# Antibody design against Bacillus cereus phosphoribosyl-ATP pyrophosphatase

Target sequence: MENTFKLLFETIEERKRNPLPESYTNYLFSKGEDKILKKIGEECTEVIIASKNNDKEELVKEMVDVLYHCFVLLAEKNIPLEDIMEEVTERNGKLSRVGDRREIDTL

Starting antibody Fv: VH: QITLKESGPTLVKPTQTLTLTCTFSGFSLSTEGEVVSWIRQPPGKALEWLASIFWDDSTANNPSLKSRLTVTKDTSKNQVVLTMTNMDPVDTATYYCARTEMNYLVPFGRIVWGQGTLVTVSS VL: DIQMTQSPSSLSTSVGDRVTITCRASQGNELDFAWYQQKPGKAPKLLIYAASNLQSGVASRFSGSGSGTDFTFTISSLQPEDVATYFCQQASSNGRTFGQGTKLEIK

Here is the predicted structure of the unmutated complex.
Amino acid sequence: MENTFKLLFETIEERKRNPLPESYTNYLFSKGEDKILKKIGEECTEVIIASKNNDKEELVKEMVDVLYHCFVLLAEKNIPLEDIMEEVTERNGKLSRVGDRREIDTL
Amino acid sequence: QITLKESGPTLVKPTQTLTLTCTFSGFSLSTEGEVVSWIRQPPGKALEWLASIFWDDSTANNPSLKSRLTVTKDTSKNQVVLTMTNMDPVDTATYYCARTEMNYLVPFGRIVWGQGTLVTVSS
Amino acid sequence: DIQMTQSPSSLSTSVGDRVTITCRASQGNELDFAWYQQKPGKAPKLLIYAASNLQSGVASRFSGSGSGTDFTFTISSLQPEDVATYFCQQASSNGRTFGQGTKLEIK
Repeated sequence: MENTFKLLFETIEERKRNPLPESYTNYLFSKGEDKILKKIGEECTEVIIASKNNDKEELVKEMVDVLYHCFVLLAEKNIPLEDIMEEVTERNGKLSRVGDRREIDTL
Repeated sequence: QITLKESGPTLVKPTQTLTLTCTFSGFSLSTEGEVVSWIRQPPGKALEWLASIFWDDSTANNPSLKSRLTVTKDTSKNQVVLTMTNMDPVDTATYYCARTEMNYLVPFGRIVWGQGTLVTVSS
Repeated sequence: DIQMTQSPSSLSTSVGDRVTITCRASQGNELDFAWYQQKPGKAPKLLIYAASNLQSGVASRFSGSGSGTDFTFTISSLQPEDVATYFCQQASSNGRTFGQGTKLEIK
């Protein structure tokens, strides 16, 4: 489970470092932040529609599309996925502060 | 269901120009994110990517073949056309059109292939 | 351009045997590396993506590993329906480069 989302994010970042000619992710990067934001909104609308239709299979697909475009936004803005994971952990009160993060910020 | 089918001549003489048509269904190449690619395979040899055409009319070409290749589309007919000039016997291959994975979850390995058409280049 | 060296070029072995095929790529990134199966007269079928991830609907006897420039494809227990040519693919900014293939036969 977690490896699948990490693979997705790593693939998005790799597209940024080493663009592929046939990559939709590279198209999104070439268009920039406003296009990515528009896609997030569009996919969220599809999630709402699928939920209102009680279509579980479609809801799962549209939810994945939302998450993908959100990850593209993170990569576009140079935000590591670890920052999102840390925020989730802090909110559930089990956060163990990772010294590596603070060292990176101070270095 | 996405399907693609290649059509065109099966025999071409050296120096002639090859024109192949890919006719597809299950998607439109005017839809954002859609890409159609041409890939060939000489008998007993490796596959070779030739060119891609995108929903926004941009193209990408194999650098070693760029001067010989033209790819165009007719979105109203769901067709992509490959033109390859100055054919040589070494260009004998099975030619495939393929829809490259539109989406992100499987980075590049999800290709929907046409059935392929063998093109022989001989005098 | 990327050079792909796949070995062996052919392999003949028995049902139930373990099969190992290797590829070396002159430039390597496991995220953009894949393995395909091609039966005579058919289009290629994706088996493994991102070097080690099994494509949906593909039997679990197929696996892949590797990083950098060296990649390995394995069939844990050869079945009669696995008779085919297998080849690797590496994607880069110059497009897709494919290995020459390994023809797998049953004795």

The site on the pyrophosphatase centres on a loop, Pro19 to Ser23, that carries the acidic Glu22. The preceding helix presents Leu8, Thr11, Glu14 and Arg15, while later helices supply Tyr24, Tyr27, Tyr68 and several lysines.

Binder residues are labelled heavy or light, and all others belong to the target. Numbering runs sequentially along each chain. Every structure and outcome here is a computer prediction, with no binding measurement behind it. Each mutant is built on, and compared with, the best design so far, called the parent.

## The CDR3 loops and their neighbours

Problem: Heavy Asn103, heavy Gly109 and light Asn94 make no lasting target contact, and light Ser92 only grazes Pro19, Leu20 and Pro21. What follows from heavy Asn103Thr + heavy Gly109Ser + light Ser92Gly + light Asn94Gly?

Solution: Predicted binding is greatly improved, and this mutant becomes the parent. The new residues hardly touch the target, but heavy Trp49 now packs against Glu22 and heavy Phe54 against Tyr27. Heavy Glu32 leaves Tyr27 and Lys35 and hydrogen-bonds to Tyr24. The loops may settle differently, though no single edit can be credited.

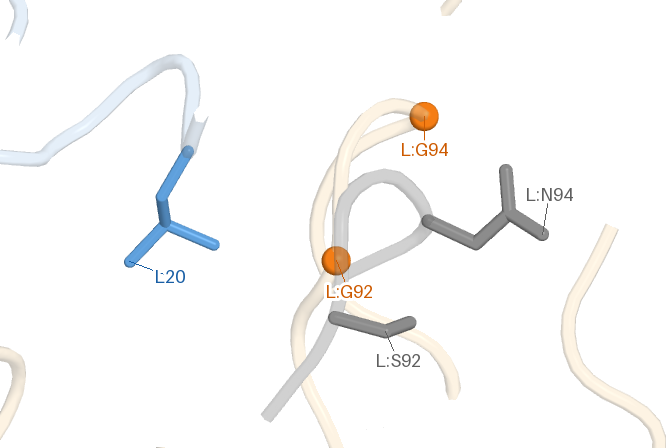
Light Ser92Gly + light Asn94Gly near Leu20, with old side chains gray, new ones orange and target residues blue. The close-ups each come from a single predicted structure, whose polar contacts are dashed; the text counts only contacts that most of the models share.

Problem: Heavy Glu32 hydrogen-bonds to Tyr24 and pairs with Lys39, heavy Met102 lies along Glu22 to Tyr24, and heavy Leu105 rests on Leu8 and Thr11. How does heavy Glu32Tyr + heavy Met102Val + heavy Leu105Phe fare?

Solution: Predicted affinity falls sharply, and the antibody cannot be placed reliably. Removing a charge while reshaping two packing side chains may be too disruptive.

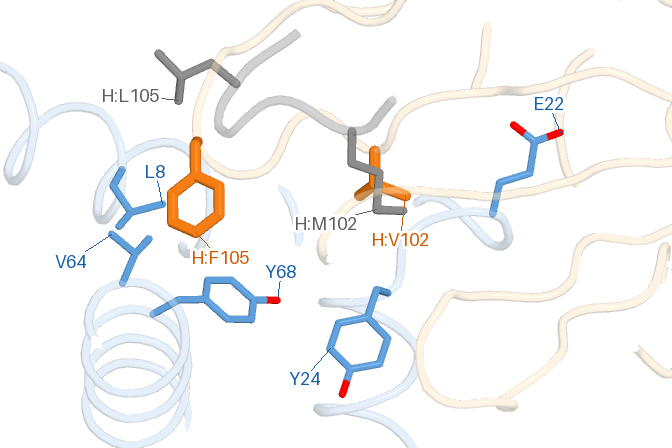
Heavy Leu105Phe + heavy Met102Val with Leu8, Glu22, Tyr24 and Tyr68, the parent overlaid on the new pose.

Problem: Light Asp32 forms a salt bridge with Arg15, as heavy Glu32 does with Lys39, while light Gly92 and light Ser93 skim the target loop. What does heavy Glu32Trp + light Asp32Trp + light Gly92Val + light Ser93Val do?

Solution: This mutant is expected to be a much weaker binder. Its pose is uncertain, but tryptophan cannot supply either salt bridge, a plausible cause.

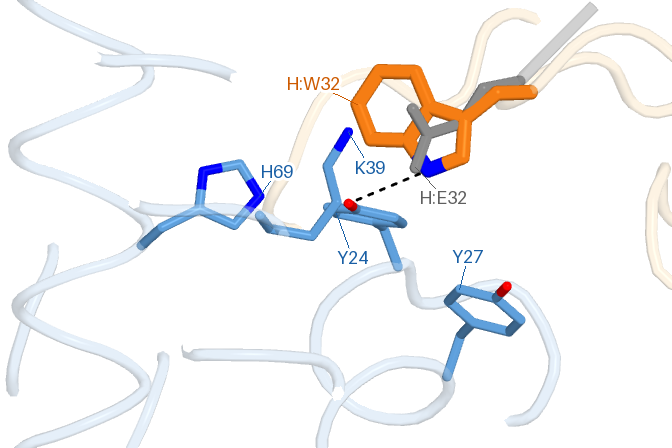
Heavy Glu32Trp with Tyr24, Tyr27, Lys39 and His69.

Problem: Heavy Asp56, light Asp32 and light Arg96 pair with Lys31, Arg15 and Glu22 respectively, and heavy Leu105 touches Leu8 and Thr11. What happens with heavy Asp56Glu + heavy Leu105Gln + light Asp32Asn + light Arg96Ala?

Solution: Predicted binding is greatly reduced. Light Asn32 hydrogen-bonds to Arg15, but those salt bridges vanish, even where heavy Glu56 keeps the charge, suggesting that length matters too. The polar heavy Gln105 also lets go of the helix.

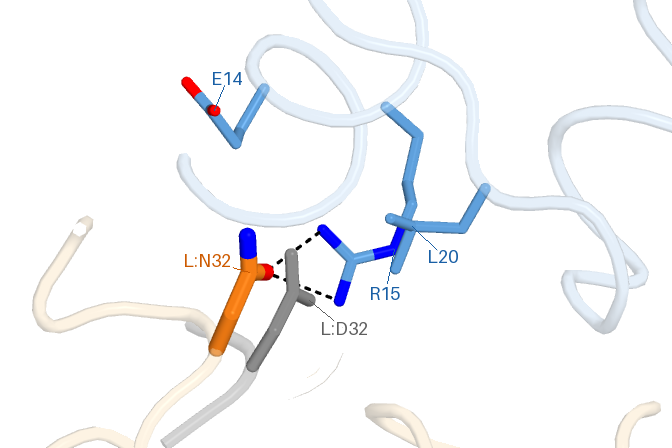
Light Asp32Asn with Glu14, Arg15 and Leu20, the parent overlaid on the new pose.

Problem: Light Gly92 brushes Pro19, Leu20 and Pro21. What is the effect of restoring the starting residue with light Gly92Ser?

Solution: Predicted binding is essentially unchanged, and the parent keeps glycine. Serine brushes the same residues, so this glycine is probably not needed for the earlier gain.

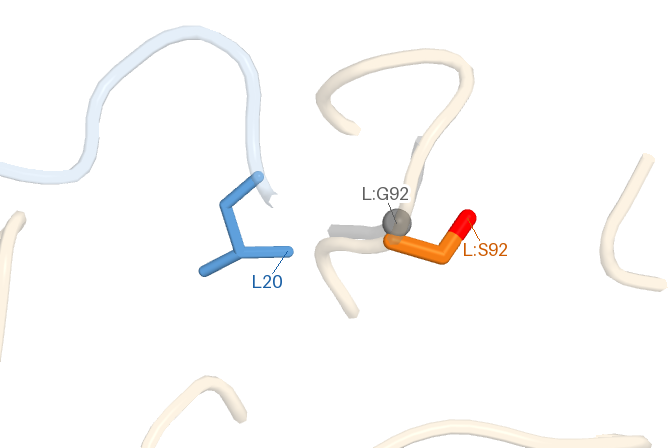
Light Gly92Ser beside Leu20.

## The heavy CDR3 tip and the periphery

Problem: Heavy Tyr104 nestles among Tyr24, Asp65, Tyr68 and His69 and hydrogen-bonds to Asp65. Heavy Ala60 grazes Pro21, and light Arg96 pairs with Glu22. How does heavy Ala60Ile + heavy Tyr104Phe + light Arg96Thr compare?

Solution: Predicted affinity falls steeply, with no dependable pose. Losing the tyrosine hydroxyl, losing the arginine's charge or adding bulk near Pro21 could each contribute.

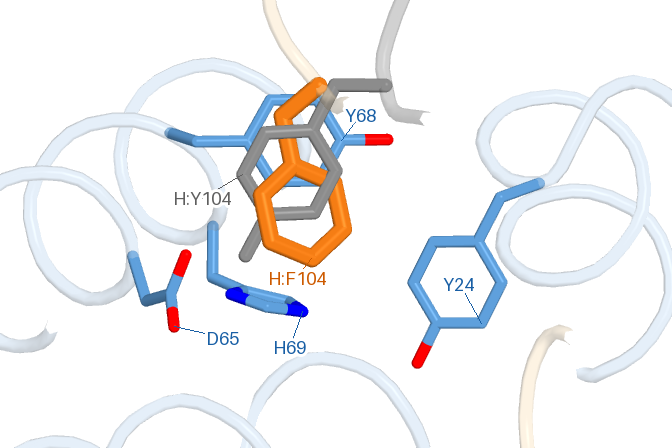
Heavy Tyr104Phe with Tyr24, Asp65, Tyr68 and His69.

Problem: Besides those contacts, heavy Tyr104 hydrogen-bonds to Thr25 through its backbone. Heavy Ile111 and light Glu30 have no regular target partner. What comes of heavy Tyr104Pro + heavy Ile111Val + light Glu30Pro?

Solution: Predicted affinity rises slightly, and all three edits are carried forward. Heavy Pro104 packs against Tyr24 and Tyr68 without the old hydrogen bonds, and heavy Leu105 now reaches Tyr68. The prolines may stiffen their loops usefully. The Asp65 bond looks dispensable, which casts suspicion on light Arg96Thr in the previous mutant.

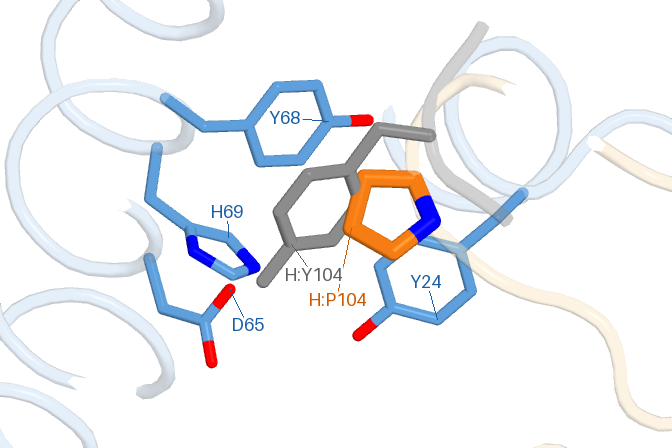
Heavy Tyr104Pro with Tyr24, Asp65, Tyr68 and His69.

Problem: Light Gln55, in CDR2, makes no persistent contact with the target. What does light Gln55Ala do?

Solution: Predicted binding is slightly improved, making this the new parent. Alanine has no steady partner either, so the contacts do not explain the gain.

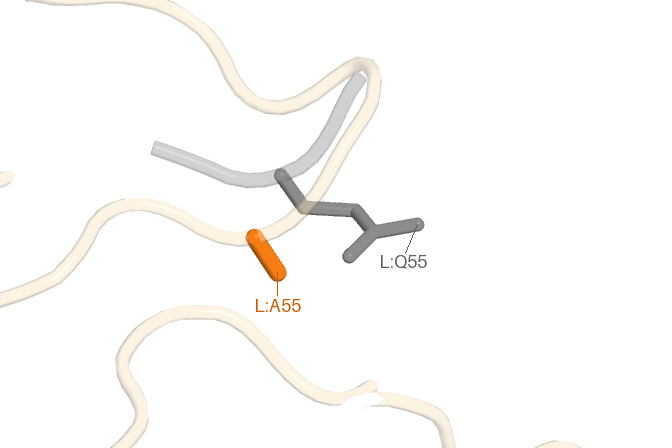
Light Gln55Ala, with no target residue near enough to draw.

## The flanking helices and the edges of the target loop

Problem: Heavy Glu32, in CDR1, packs against and hydrogen-bonds to Tyr24. It pairs with Lys39 but also sits near the like-charged Glu42. How does heavy Glu32Gln fare?

Solution: The mutant is expected to be a weaker binder. Glutamine hydrogen-bonds to Tyr24 and Lys39 but loses the salt bridge and the packing. Because it is nearly the same shape as glutamate, this single edit suggests that attraction to Lys39 outweighs repulsion from Glu42.

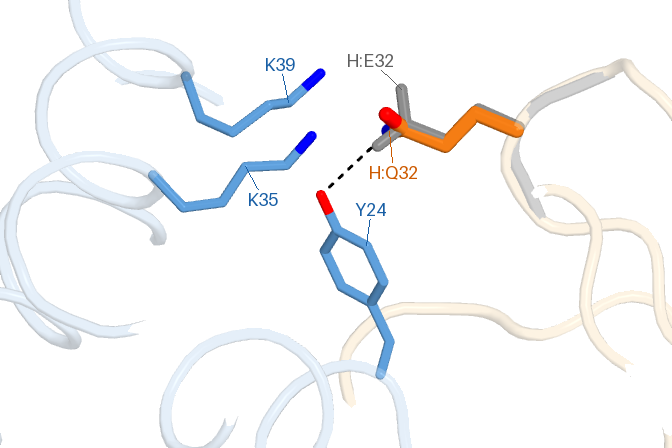
Heavy Glu32Gln with Tyr24, Lys35 and Lys39.

Problem: Heavy Glu32 and heavy Asp56 pair with lysines, heavy Leu105 touches Leu8, Thr11 and Tyr68, and light Ala91 meets Leu20. What results from heavy Glu32Tyr + heavy Asp56Tyr + heavy Leu105Tyr + light Ala91Phe?

Solution: Predicted binding is much reduced, and no trustworthy pose emerges. The rings remove both acids and may crowd places that suit smaller side chains.

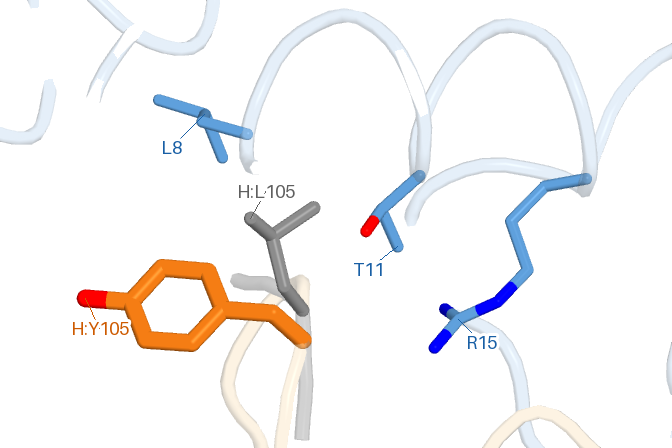
Heavy Leu105Tyr with Leu8, Thr11 and Arg15, the parent overlaid on the new pose.

Problem: Heavy Thr59 and heavy Thr100 lack stable target contacts, heavy Ala60 rests on Pro21, and light Ser93 skims Pro19 and Pro21. What about heavy Thr59Lys + heavy Ala60Tyr + heavy Thr100Arg + light Ser93Arg?

Solution: Predicted affinity falls a long way, although heavy Arg100 forms a salt bridge with Glu22 and light Arg93 another with Glu14. Heavy Ser37 loses its hydrogen bond to Glu22, and heavy Glu32 loses Tyr24. The new pairs may displace better-fitting interactions.

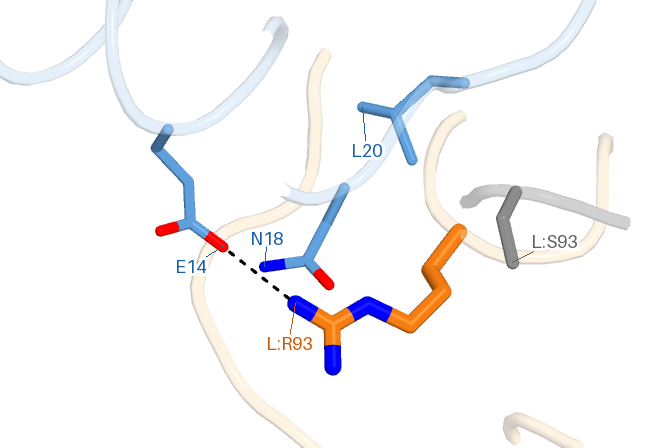
Light Ser93Arg with Glu14, Asn18 and Leu20, the parent overlaid on the new pose.

Problem: Heavy Glu32 holds Tyr24 and Lys39, and heavy Pro104 touches Tyr68. Heavy Thr103 just reaches Tyr24, and light Gly92 the target loop. How does heavy Glu32Val + heavy Thr103Phe + heavy Pro104Tyr + light Gly92Ile behave?

Solution: A far weaker binder is expected, with its placement unresolved. Earlier parents accommodate heavy Tyr104, so the lost acid or the other bulky additions are likelier causes.

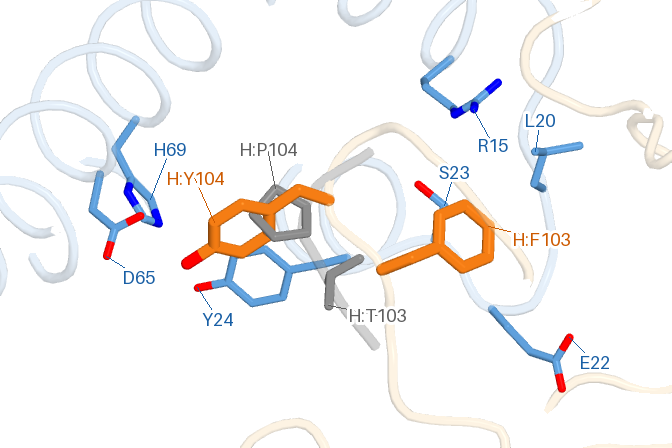
Heavy Pro104Tyr + heavy Thr103Phe amid Arg15, Glu22, Tyr24, Asp65 and His69.

## Around Glu22

Problem: Heavy Met102 lies along Glu22, Ser23 and Tyr24, heavy Pro104 against Tyr68, and heavy Pro107 against Leu20. What follows from heavy Met102Arg + heavy Pro104Val + heavy Pro107Arg?

Solution: Predicted binding is strongly reduced, and the complex is too uncertain to read. Arginines may be hard to bury here, and removing both prolines may loosen heavy CDR3.

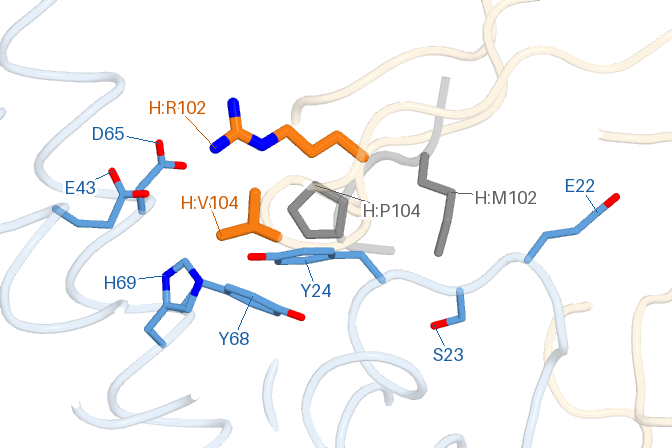
Heavy Pro104Val + heavy Met102Arg amid Glu22, Ser23, Tyr24 and Tyr68.

Problem: Heavy Ser37 hydrogen-bonds to Glu22, heavy Met102 covers Glu22 to Tyr24, and light Asp32 pairs with Arg15. What does heavy Ser37Lys + heavy Met102Ser + light Asp32Glu do?

Solution: Predicted affinity falls greatly, and the antibody shifts. Heavy Lys37 pairs with Glu22 and heavy Ser102 hydrogen-bonds to the target backbone, but heavy Trp49 and heavy Ser52 lose Glu22, and light Glu32 loses Arg15. The longer charged side chains may not fit the parent's arrangement.

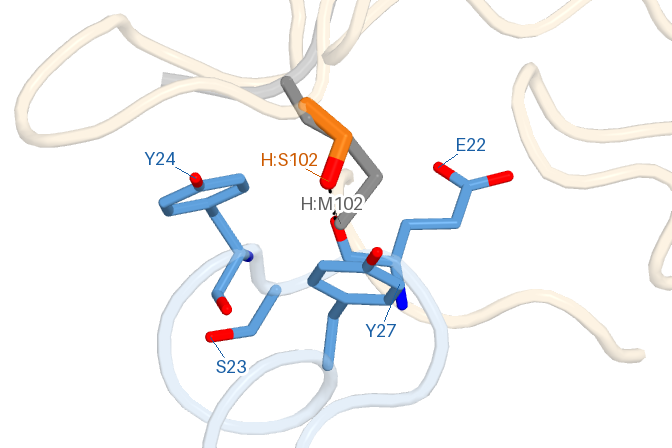
Heavy Met102Ser with Glu22, Ser23, Tyr24 and Tyr27.

Problem: Heavy Phe54 leans on Tyr27 and light Asn29 hydrogen-bonds to Glu14, while heavy Thr103 and light Ser93 make only glancing contacts. How does heavy Phe54Trp + heavy Thr103Ser + light Asn29Ile + light Ser93Arg compare?

Solution: It is expected to be a much weaker binder and has no reliable pose. Isoleucine's side chain cannot hydrogen-bond to Glu14, and tryptophan may be too large beside Tyr27.

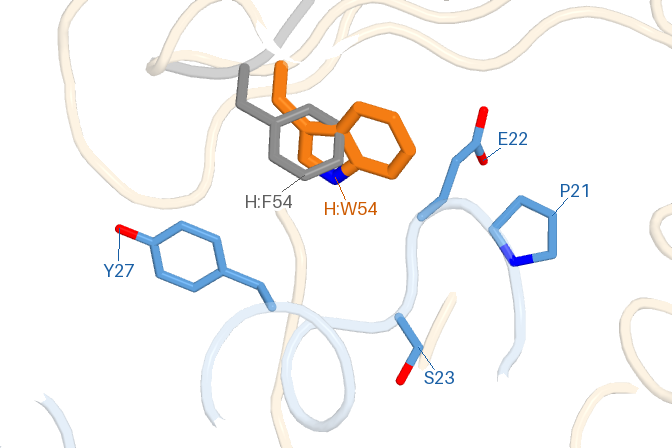
Heavy Phe54Trp with Pro21, Glu22, Ser23 and Tyr27.

Problem: Heavy Ser52 hydrogen-bonds to Glu22, light Ala91 meets Leu20, and light Ser93 grazes Pro19 and Pro21. What happens with heavy Ser52Ile + light Ala91Leu + light Ser93Phe?

Solution: Predicted binding is sharply reduced. Heavy Ile52 and light Leu91 press against Glu22, which loses its hydrogen bonds to heavy positions 37 and 52. Enclosing a carboxylate in hydrocarbon is probably costly, despite a new bond from heavy Trp49.

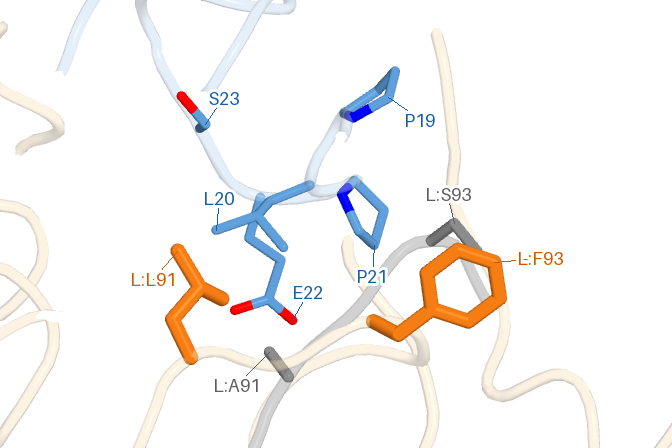
Light Ala91Leu + light Ser93Phe along the target loop from Pro19 to Ser23.

## The whole interface

The best design carries heavy Asn103Thr + heavy Tyr104Pro + heavy Gly109Ser + heavy Ile111Val, together with light Glu30Pro + light Gln55Ala + light Ser92Gly + light Asn94Gly. Its predicted binding is greatly improved over the start, and its interface is modelled with moderate confidence.

Final design: VH: QITLKESGPTLVKPTQTLTLTCTFSGFSLSTEGEVVSWIRQPPGKALEWLASIFWDDSTANNPSLKSRLTVTKDTSKNQVVLTMTNMDPVDTATYYCARTEMTPLVPFSRVVWGQGTLVTVSS VL: DIQMTQSPSSLSTSVGDRVTITCRASQGNPLDFAWYQQKPGKAPKLLIYAASNLASGVASRFSGSGSGTDFTFTISSLQPEDVATYFCQQAGSGGRTFGQGTKLEIK

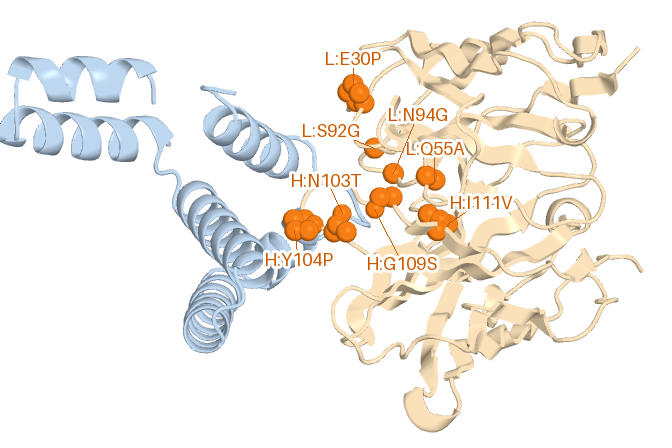
The final complex, with the target pale blue, the binder pale orange and side chains that differ from the start as orange spheres.

The predictions favor a binder that surrounds Glu22 with small hydrogen-bond donors at heavy Ser37 and heavy Ser52, a positive charge at light Arg96, and packing from heavy Trp49, heavy Met102 and heavy Phe108. On the flanks they favor acids: heavy Glu32 for Lys39, heavy Asp56 for Lys31 and light Asp32 for Arg15. Of these, only heavy Glu32 is tested alone. Light Asn29 adds a neutral polar partner for Glu14.

The favored packing puts aromatic heavy Phe54 and heavy Trp55 against Tyr27, aliphatic heavy Pro104 and heavy Leu105 against Tyr68, and compact heavy Pro107 and light Ala91 against Leu20.

Predicted gains come with small or rigid side chains, mostly at positions with little direct contact. The predictions argue against trading salt bridges for large rings, crowding Glu22 with hydrophobic groups, or adding long charged side chains at the expense of existing hydrogen bonds.